# Side-chain swaps in a minibinder against F(420)H(2) dehydrogenase subunit C

The target is subunit C of the F(420)H(2) dehydrogenase from Methanomassiliicoccales, or possibly one domain of it. The site spans a few strands, a helix and a long stretch of loop.

Target sequence: MKVIIYDKPDRSVEEVAGAIRSKFPNAEIATAPNRMVMKVKREEFLDVCTFMKDEMSFEHNSCVTPVDYMDHFTVVYHISSWANHIWAEVQVDLPRDDPTVDSVTPLWGGANWHEREAFDLMGVVFKGHPDLRRIMLPEEFKFHPLRKDFQVGRRV

Starting minibinder, 70 residues: NHFYFFLLFTFFEHYVSYSLKTGKELDPEEEIEKFRFVLRNSKEPPSEEEVEFFLEIFRKLKEIFKELKQ

Folding the sequences together gives this model.
């Protein structure tokens, strides 16, 4: 059986990055062969992701990972376009005292589980998630173990 | 259980992202202790043998990352 989209991507990474920059001039984009690394302000994040899915064929989300840098959180999203042969990493900085960002579950249903994990382990709140609650740890657990101010020996 | 593999890769991705962005390394023993804590205190905790299996994988992945980074 032949794959319909064979060795020719529909758009280059440069064409995709250009389209995103044109519509979202504040997005920071670095390109490499078949890859993009982006930094997007949280206020534009869902709009950028919506454009990427609806107009640039980014149909897949494989990762939502929170990182604690002590003075802020960053949420790292991995999304991909098979039609364009592009893997994108999208980073969103959140203030540590208000770690909220719009849910991408309207775009990628698979993000449901990923967002619950990030909420459970780091305490990032995904606005618009249909059922945001702990998935690994018990509901009554009061801590987020990926945070740098969490220490195991202090609360066994 | 495939949730434990996803958990493993979440902790590993956290470690990698922090190291690459800051140039600093997270304390590997502290990260291992946090991973063990989450496994043992999860809603459906794995056996102690499974815990040690996932910890060993995590340690090997961190060693590979350190070698590739340098």
């Amino acid at each position: 059986m032949k794959v319909i989209i064979y060795d020719k991507p529909d758009r280059s990474v440069e064409e995709v990055a250009g389209a995103i920059r044109s519509k979202f001039p504040n997005a920071e984009i670095a390109t490499a062969p078949n890859r993009m690394v982006m930094k997007v302000k949280r206020e534009e994040f869902l709009d950028v992701c919506t454009f990427m899915k609806d107009e640039m064929s980014f149909e897949h989300n494989s990762c939502v990972t929170p990182v604690d840098y002590m003075d802020h959180f960053t949420v790292v999203y991995h999304i991909s376009s098979w039609a364009n042969h592009i893997w994108a990493e999208v980073q969103v900085d959140l203030p540590r005292d208000d770690p909220t960002v719009d849910s991408v579950t309207p775009l990628w249903g698979g993000a449901n589980w990923h967002e619950r994990e990030a909420f459970d382990l780091m305490g990032v709140v995904f606005k618009g998630h249909p059922d945001l609650r702990r998935i690994m740890l018990p509901e009554e657990f009061k801590f987020h173990p990926l945070r740098k101010d969490f220490q195991v020996g202090r609360r066994v | 259980n495939h949730f434990y593999f996803f958990l493993l890769f979440t902790f590993f991705e956290h470690y990698v992202s922090y190291s690459l962005k800051t140039g600093k390394e997270l304390d590997p023993e502290e990260e291992i202790e946090k991973f063990r804590f989450v496994l043992r205190n999860s809603k459906e905790p794995p056996s102690e043998e499974e815990v040690e299996f996932f910890l060993e994988i995590f340690r090997k992945l961190k060693e590979i990352f350190k070698e590739l980074k340098q």

The binder meets the site with its first two helices and the loop after them. Every structure and every effect on binding here comes from computation, not experiment. Each trial makes its swaps in the binder that ranks best so far, the current lead.

## Trial 1: glutamine in place of Lys21, tryptophan in place of Glu30

Lys21, on the binder's first helix, rests on target Tyr69 near the like-charged target Lys39. Glu30, on the second helix, only grazes the target.

The ranking hardly moves, so neither swap is kept. Gln21 contacts target Val67 and Val76 and hydrogen-bonds to Glu89, while Trp30 lies against target Gln151 and Val152. These new contacts bring no net gain.

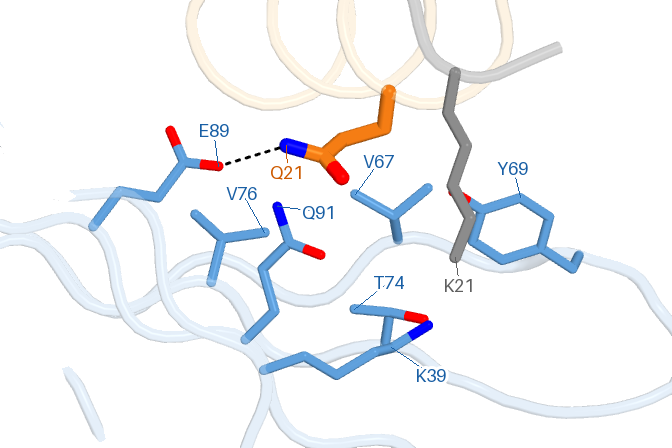
Glutamine in place of Lys21 near target Val67, Tyr69, Val76 and Glu89, with the old side chain gray, the new one orange and target residues blue. Throughout, dashed lines are the polar contacts of just the one model drawn; the text goes by what most predictions agree on, which may be fewer bonds.

## Trial 2: phenylalanine in place of Glu33

Glu33, on the second helix, just brushes target Val152.

The variant ranks much worse, has no reliable pose and is dropped. Such a light contact doesn't explain the size of the loss.

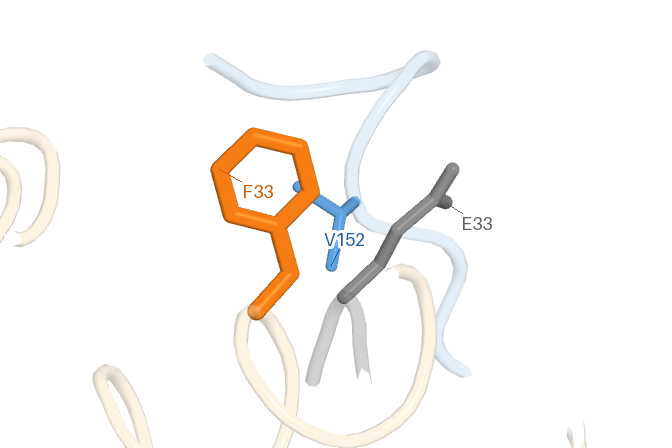
Phenylalanine in place of Glu33 by target Val152, overlaid on the earlier pose.

## Trial 3: asparagine in place of Tyr18, glutamine in place of Phe37

Tyr18, on the first helix, lies against target Val67, Tyr69 and Lys148. Phe37, on the second, sits among target Phe141, Pro145, Phe150 and Val152.

Predicted binding is far weaker, and the lead stands. No convincing complex forms in the model. Small amides probably cannot cover these largely nonpolar surfaces as rings do, though either swap could be responsible.

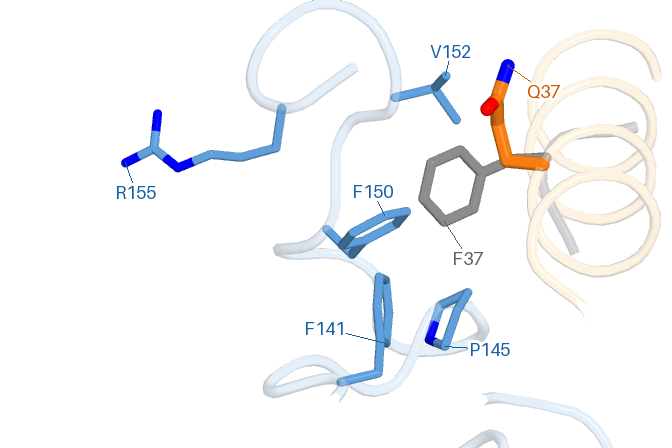
Glutamine in place of Phe37 among target Phe141, Pro145, Phe150 and Val152, overlaid on the earlier pose.

## Trial 4: tyrosine in place of Phe3, glutamate in place of Tyr18

Phe3, at the start of the first helix, touches target Trp113. Tyr18 still covers target Val67, Tyr69 and Lys148.

Predicted affinity decreases sharply, and both swaps are discarded. The pose is uncertain. Putting a charge against target Val67 seems a likelier cause than adding a hydroxyl to Phe3, but neither is tested alone.

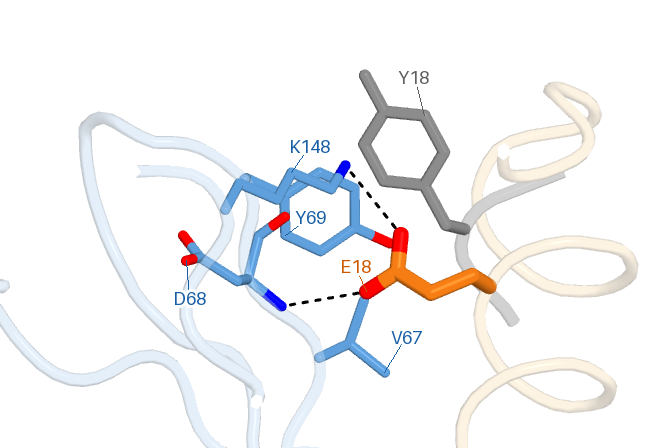
Glutamate in place of Tyr18 near target Val67, Asp68, Tyr69 and Lys148.

## Trial 5: phenylalanine in place of Val38

Val38, on the second helix, nestles against target Leu121 and Pro145.

This design ranks far worse and is set aside. It has no dependable pose, which suggests that the space suits a compact side chain and cannot take a ring.

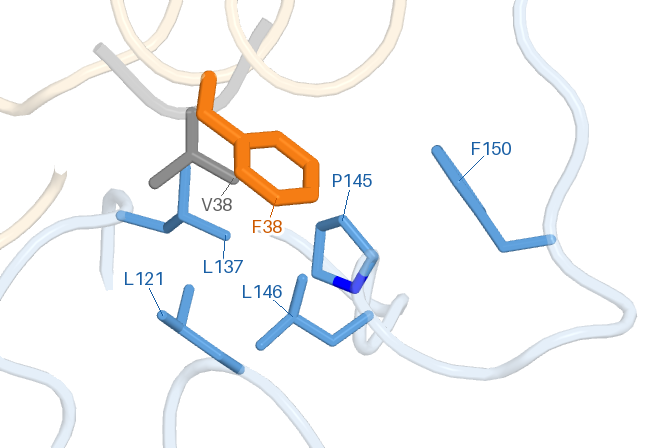
Phenylalanine in place of Val38 near target Leu121, Leu137 and Pro145.

## Trial 6: arginine in place of Glu13, phenylalanine in place of His14

Both positions are mid-way along the first helix. Glu13 touches target Thr65 and hydrogen-bonds to His78, but sits near the target's negative Glu89. His14 contacts target Val67 and Leu146.

The modelled interaction gets much stronger, making this the current lead. Arg13 forms a salt bridge with target Glu117, touches Cys63, and hydrogen-bonds to Thr65 and the Val64 backbone. Phe14 settles among target Thr65, Pro66, Leu121, Met122 and Leu146. Trading repulsion for attraction and filling a greasy pocket are both plausible gains, and their shares cannot be separated.

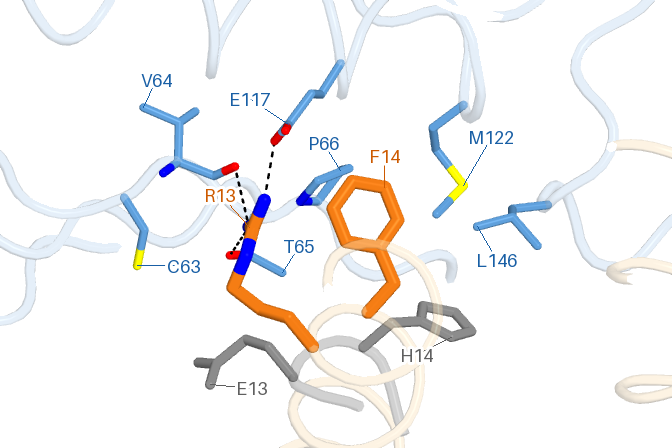
Arginine in place of Glu13 and phenylalanine in place of His14, with target Val64, Thr65, Pro66, Glu117, Met122 and Leu146.

## Trial 7: valine in place of Lys21

In the current lead, Lys21 lies on target Val67 and Val76, makes a backbone hydrogen bond with Tyr69 and pairs with Glu89.

Predicted affinity increases, and Val21 is carried forward. It rests on target Val67 and gives up the polar contacts. A short hydrophobic side chain may suit this patch better than a flexible polar one, consistent with the lack of gain when glutamine was tried.

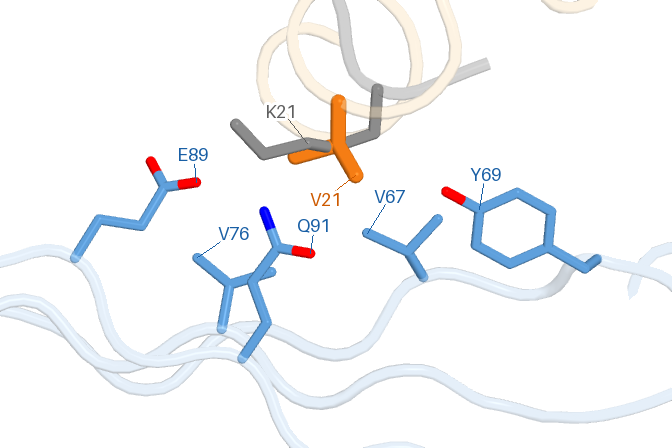
Valine in place of Lys21 near target Val67, Tyr69, Val76 and Glu89.

## Trial 8: tyrosine in place of Phe6, isoleucine in place of Leu7

Early in the first helix, Phe6 now has no consistent target contact, while Leu7 touches target Met136.

The pair ranks better and joins the lead. Tyr6 lies against target Trp113, Ile135 and Met136 and hydrogen-bonds to Glu117, as binder Thr10 loses its own bond to that glutamate. Ile7 stays on target Met136, and binder Arg13 gains a hydrogen bond to target His114. The helix may simply seat better, so neither swap can claim the gain.

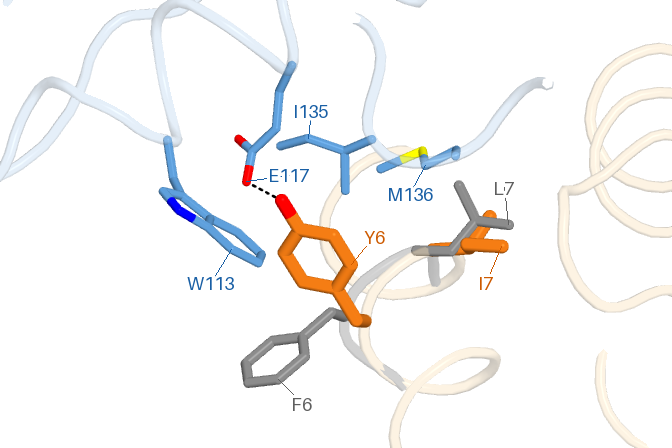
Tyrosine in place of Phe6 and isoleucine in place of Leu7, with target Trp113, Glu117, Ile135 and Met136.

## Trial 9: histidine in place of Arg13, tryptophan in place of Tyr18

Arg13 links target Val64, Thr65, His114 and Glu117. Tyr18 touches target Val67 and hydrogen-bonds to Lys148.

Predicted binding is much weaker, so the lead is unchanged. His13 keeps only target Cys63 and Thr65, losing the salt bridge. Trp18 touches both of tyrosine's partners but makes no hydrogen bond. Histidine probably lacks the necessary reach and charge, though the larger ring at 18 may also cost something.

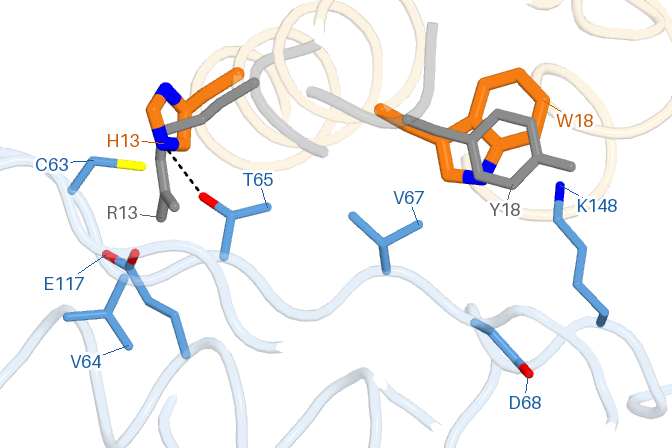
Histidine in place of Arg13 and tryptophan in place of Tyr18, with target Thr65, Val67, Glu117 and Lys148.

## Trial 10: glutamine in place of Arg13, aspartate in place of Ser42

Arg13 holds its network around target Glu117. Ser42, in the binder's loop, skims target Met136, Leu137 and Pro138.

The result ranks far worse and is rejected. No trustworthy pose emerges. Glutamine cannot form the salt bridge, and aspartate brings charge to a nonpolar stretch, so either could contribute.

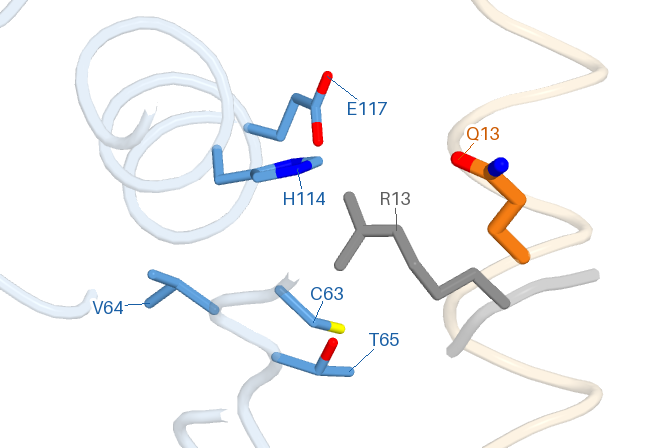
Glutamine in place of Arg13 near target Val64, Thr65, His114 and Glu117, overlaid on the earlier pose.

## Trial 11: leucine in place of Lys34, phenylalanine in place of Ser42

Lys34, on the second helix, runs along target Leu146 and Phe150 and hydrogen-bonds to the Arg147 backbone. Ser42 makes only glancing contact.

The modelled interaction gets weaker, and neither swap stays. Leu34 keeps the nonpolar contacts and adds target Val152, while Phe42 meets target Met136. The lost backbone hydrogen bond may outweigh that packing, although binder Val38 also slips off target Leu121.

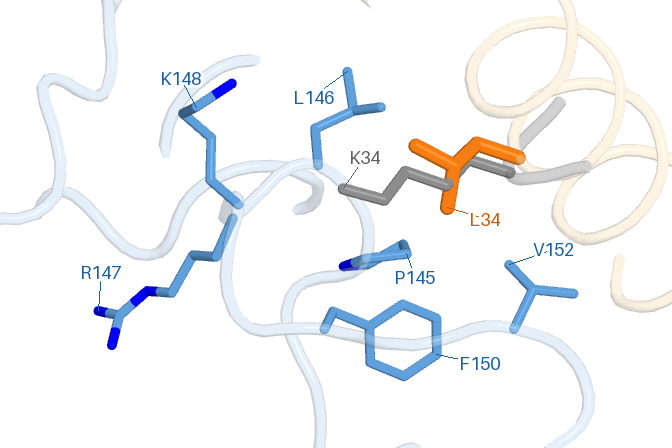
Leucine in place of Lys34 near target Leu146, Arg147, Phe150 and Val152.

## Trial 12: tyrosine in place of Phe5, glutamine in place of Ser17

On the first helix, Phe5 makes no lasting target contact, and Ser17 touches target Thr65.

Predicted affinity is essentially unchanged, and the lead stays. Tyr5 remains off the interface. Gln17 reaches target Val76, but binder Val21 loses target Val67, so the effects may cancel.

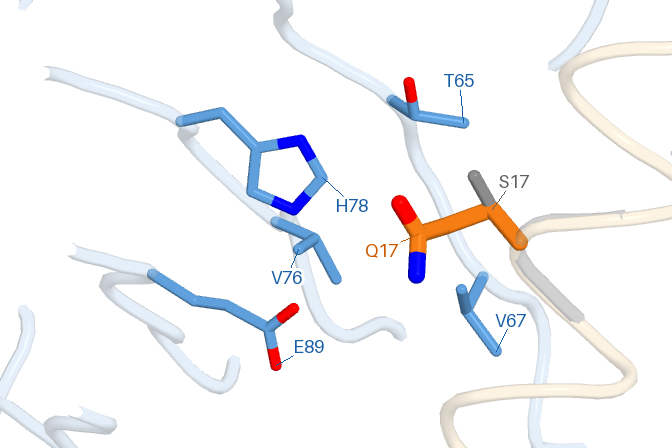
Glutamine in place of Ser17 near target Thr65, Val67 and Val76.

## Trial 13: alanine in place of Ser17, aspartate in place of Glu31

Ser17 sits against target Thr65, and Glu31, on the second helix, grazes target Leu146.

This variant ranks about level with the lead and is not adopted. Ala17 still touches target Thr65, while Asp31 has no regular partner. The serine hydroxyl appears dispensable.

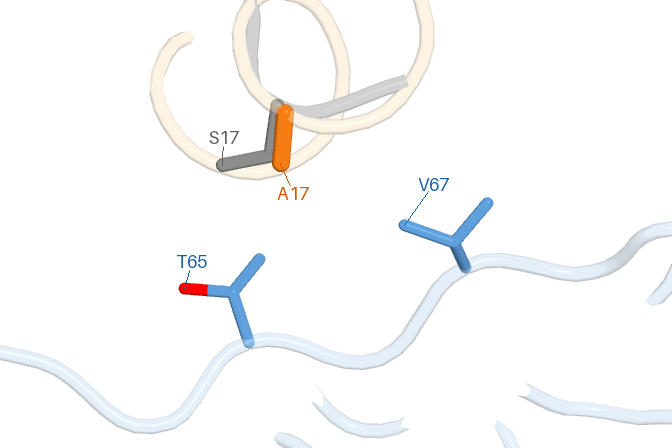
Alanine in place of Ser17 by target Thr65 and Val67.

## Trial 14: alanine in place of Val38

Val38 fills the space beside target Leu121 and Pro145.

Predicted affinity decreases steeply, so valine stays. The model finds no reliable pose. Alanine probably leaves a gap where phenylalanine crowded the site, pointing to a narrow size preference.

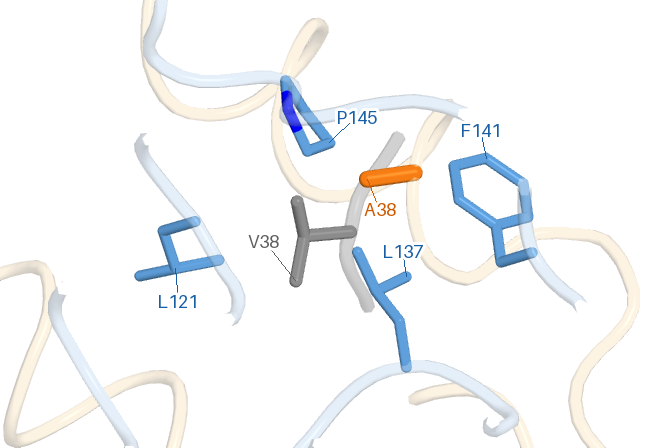
Alanine in place of Val38 near target Leu121 and Pro145, overlaid on the earlier pose.

## Trial 15: serine in place of Tyr6, tryptophan in place of Asn41

Tyr6 covers target Trp113, Ile135 and Met136 and hydrogen-bonds to Glu117. Asn41, ending the second helix, brushes target Leu137, Pro138 and Phe141.

Predicted binding is about the same, and the lead is retained. Both new side chains make only faint contact, but binder Thr10 regains its hydrogen bond to target Glu117. That may compensate, and it suggests Tyr6 matters less than its contacts imply.

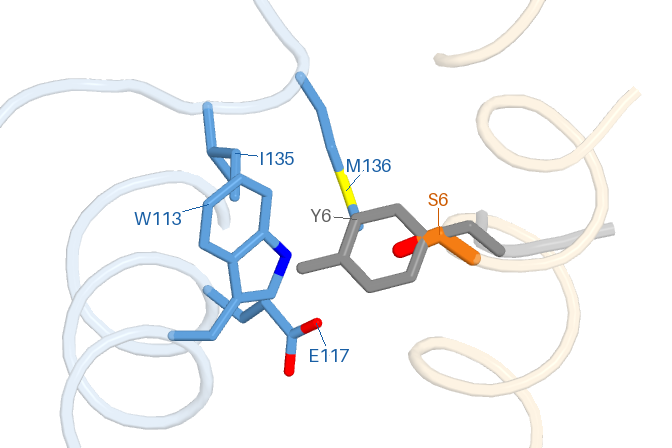
Serine in place of Tyr6 near target Trp113, Glu117, Ile135 and Met136.

## Trial 16: alanine in place of Val21, aspartate in place of Lys34

Val21 now touches target Val67 and Val76. Lys34 lies along target Leu146 and Phe150, bonded to the Arg147 backbone.

The modelled interaction gets far weaker, and the swaps are dropped. Ala21 scarcely reaches the target. Asp34 finds a salt bridge with target Arg154 but loses lysine's contacts. The new charge pair apparently cannot offset the losses at these two positions.

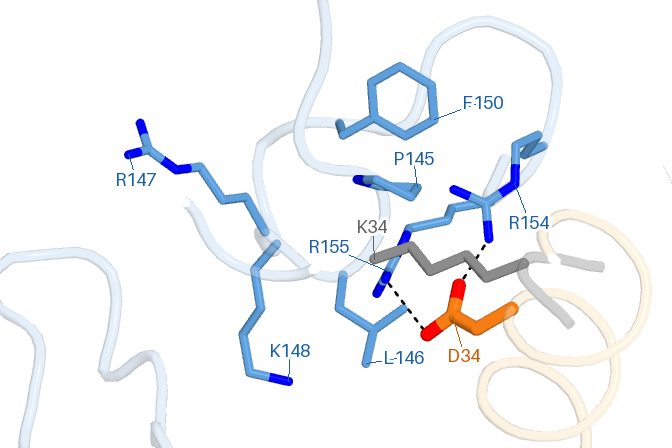
Aspartate in place of Lys34 near target Leu146, Arg147, Phe150 and Arg154.

## Trial 17: tyrosine in place of Phe11, serine in place of Glu31

Phe11, on the first helix, contacts target Leu121 and Leu146, and Glu31 skims the latter.

There is no real change in rank, so the lead holds. Tyr11 keeps only target Leu146, and Ser31 has no steady contact. Position 11 seems to have room for a hydroxyl, and position 31 again appears to matter little.

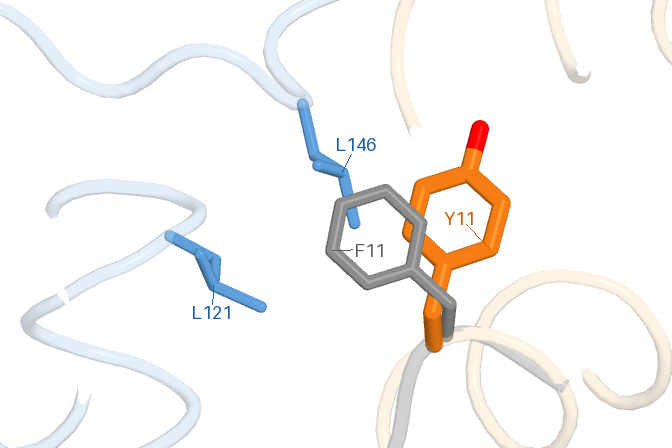
Tyrosine in place of Phe11 by target Leu121 and Leu146.

## Trial 18: phenylalanine in place of Tyr6, tryptophan in place of Phe14

Tyr6 hydrogen-bonds to target Glu117 beside Trp113. Phe14 occupies the target pocket lined by Thr65, Pro66, Glu117, Leu121, Met122 and Leu146.

This design ranks much worse and is not kept. Phe6 retains the packing without the hydrogen bond. Trp14 adds target Ala118, but binder Arg13 loses its bonds to target Val64 and His114, and binder Phe11 leaves target Leu121. Since serine was tolerated at 6, the likelier cause is the larger ring displacing its neighbours.

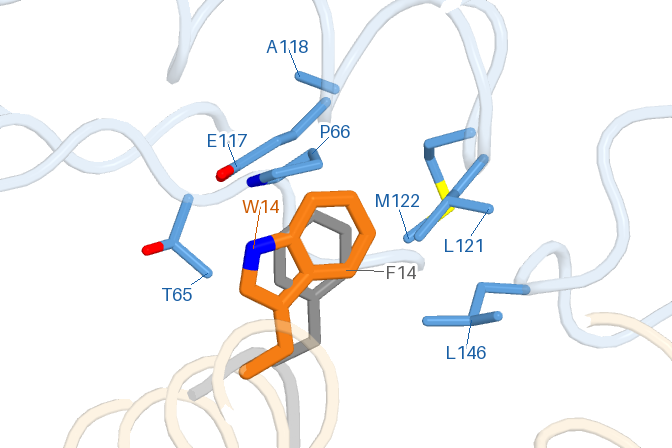
Tryptophan in place of Phe14 among target Thr65, Pro66, Ala118, Leu121, Met122 and Leu146.

## Trial 19: glutamate in place of Lys34, valine in place of Phe37

Lys34 bonds to the target's Arg147 backbone, and Phe37 sits among target Phe141, Pro145, Phe150 and Val152.

Predicted binding is far weaker, leaving the lead in place. No credible pose results. Glutamate cannot donate lysine's hydrogen bond, and valine probably underfills the aromatic patch, but the two effects are not separated.

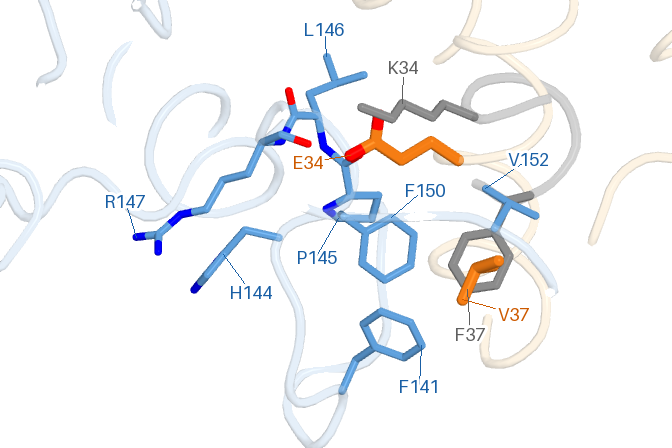
Glutamate in place of Lys34 and valine in place of Phe37 near target Pro145, Arg147 and Phe150, overlaid on the earlier pose.

## The resulting design

The best design comes from trial 8 and carries Tyr6, Ile7, Arg13, Phe14 and Val21. It ranks far better than the start, and its interface is predicted with confidence.

Final sequence: NHFYFYILFTFFRFYVSYSLVTGKELDPEEEIEKFRFVLRNSKEPPSEEEVEFFLEIFRKLKEIFKELKQ

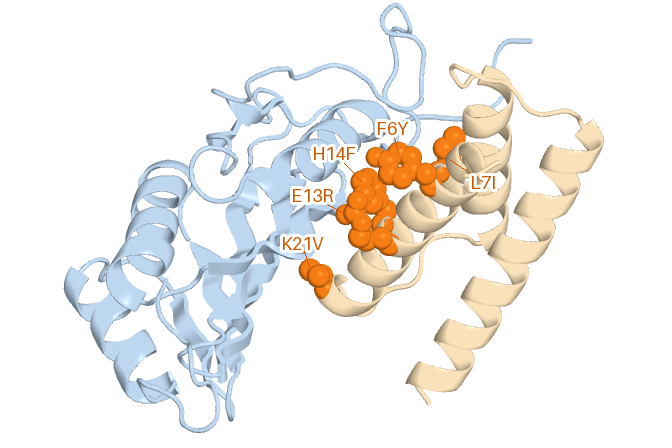
The whole final complex, with the target pale blue, the binder pale orange and side chains that differ from the start as orange spheres.

## What this target wants from a binder

On the binder's first helix, the predictions favor arginine at 13 to reach target Glu117 and the Val64 backbone, beside phenylalanine at 14 in the pocket by target Leu121 and Met122. They also favor valine at 21 against target Val67 and Val76, and retaining tyrosine at 18. Tyr6 and Ile7 help as a pair, though the tyrosine looks replaceable.

On the second helix, they favor lysine at 34 for the target's Arg147 backbone, phenylalanine at 37 by target Phe141 and Phe150, and valine at 38. Binder Lys43 lies along target Arg134 to Pro138 but is never varied. Positions 5, 17 and 31 appear tolerant, and 11 accepts tyrosine.

The clearest things to avoid, each tested alone, are phenylalanine at 33 and either phenylalanine or alanine at 38. Paired swaps also argue against shorter neutral residues at 13, tryptophan at 14, smaller polar residues at 18, acids at 34 and losing the ring at 37.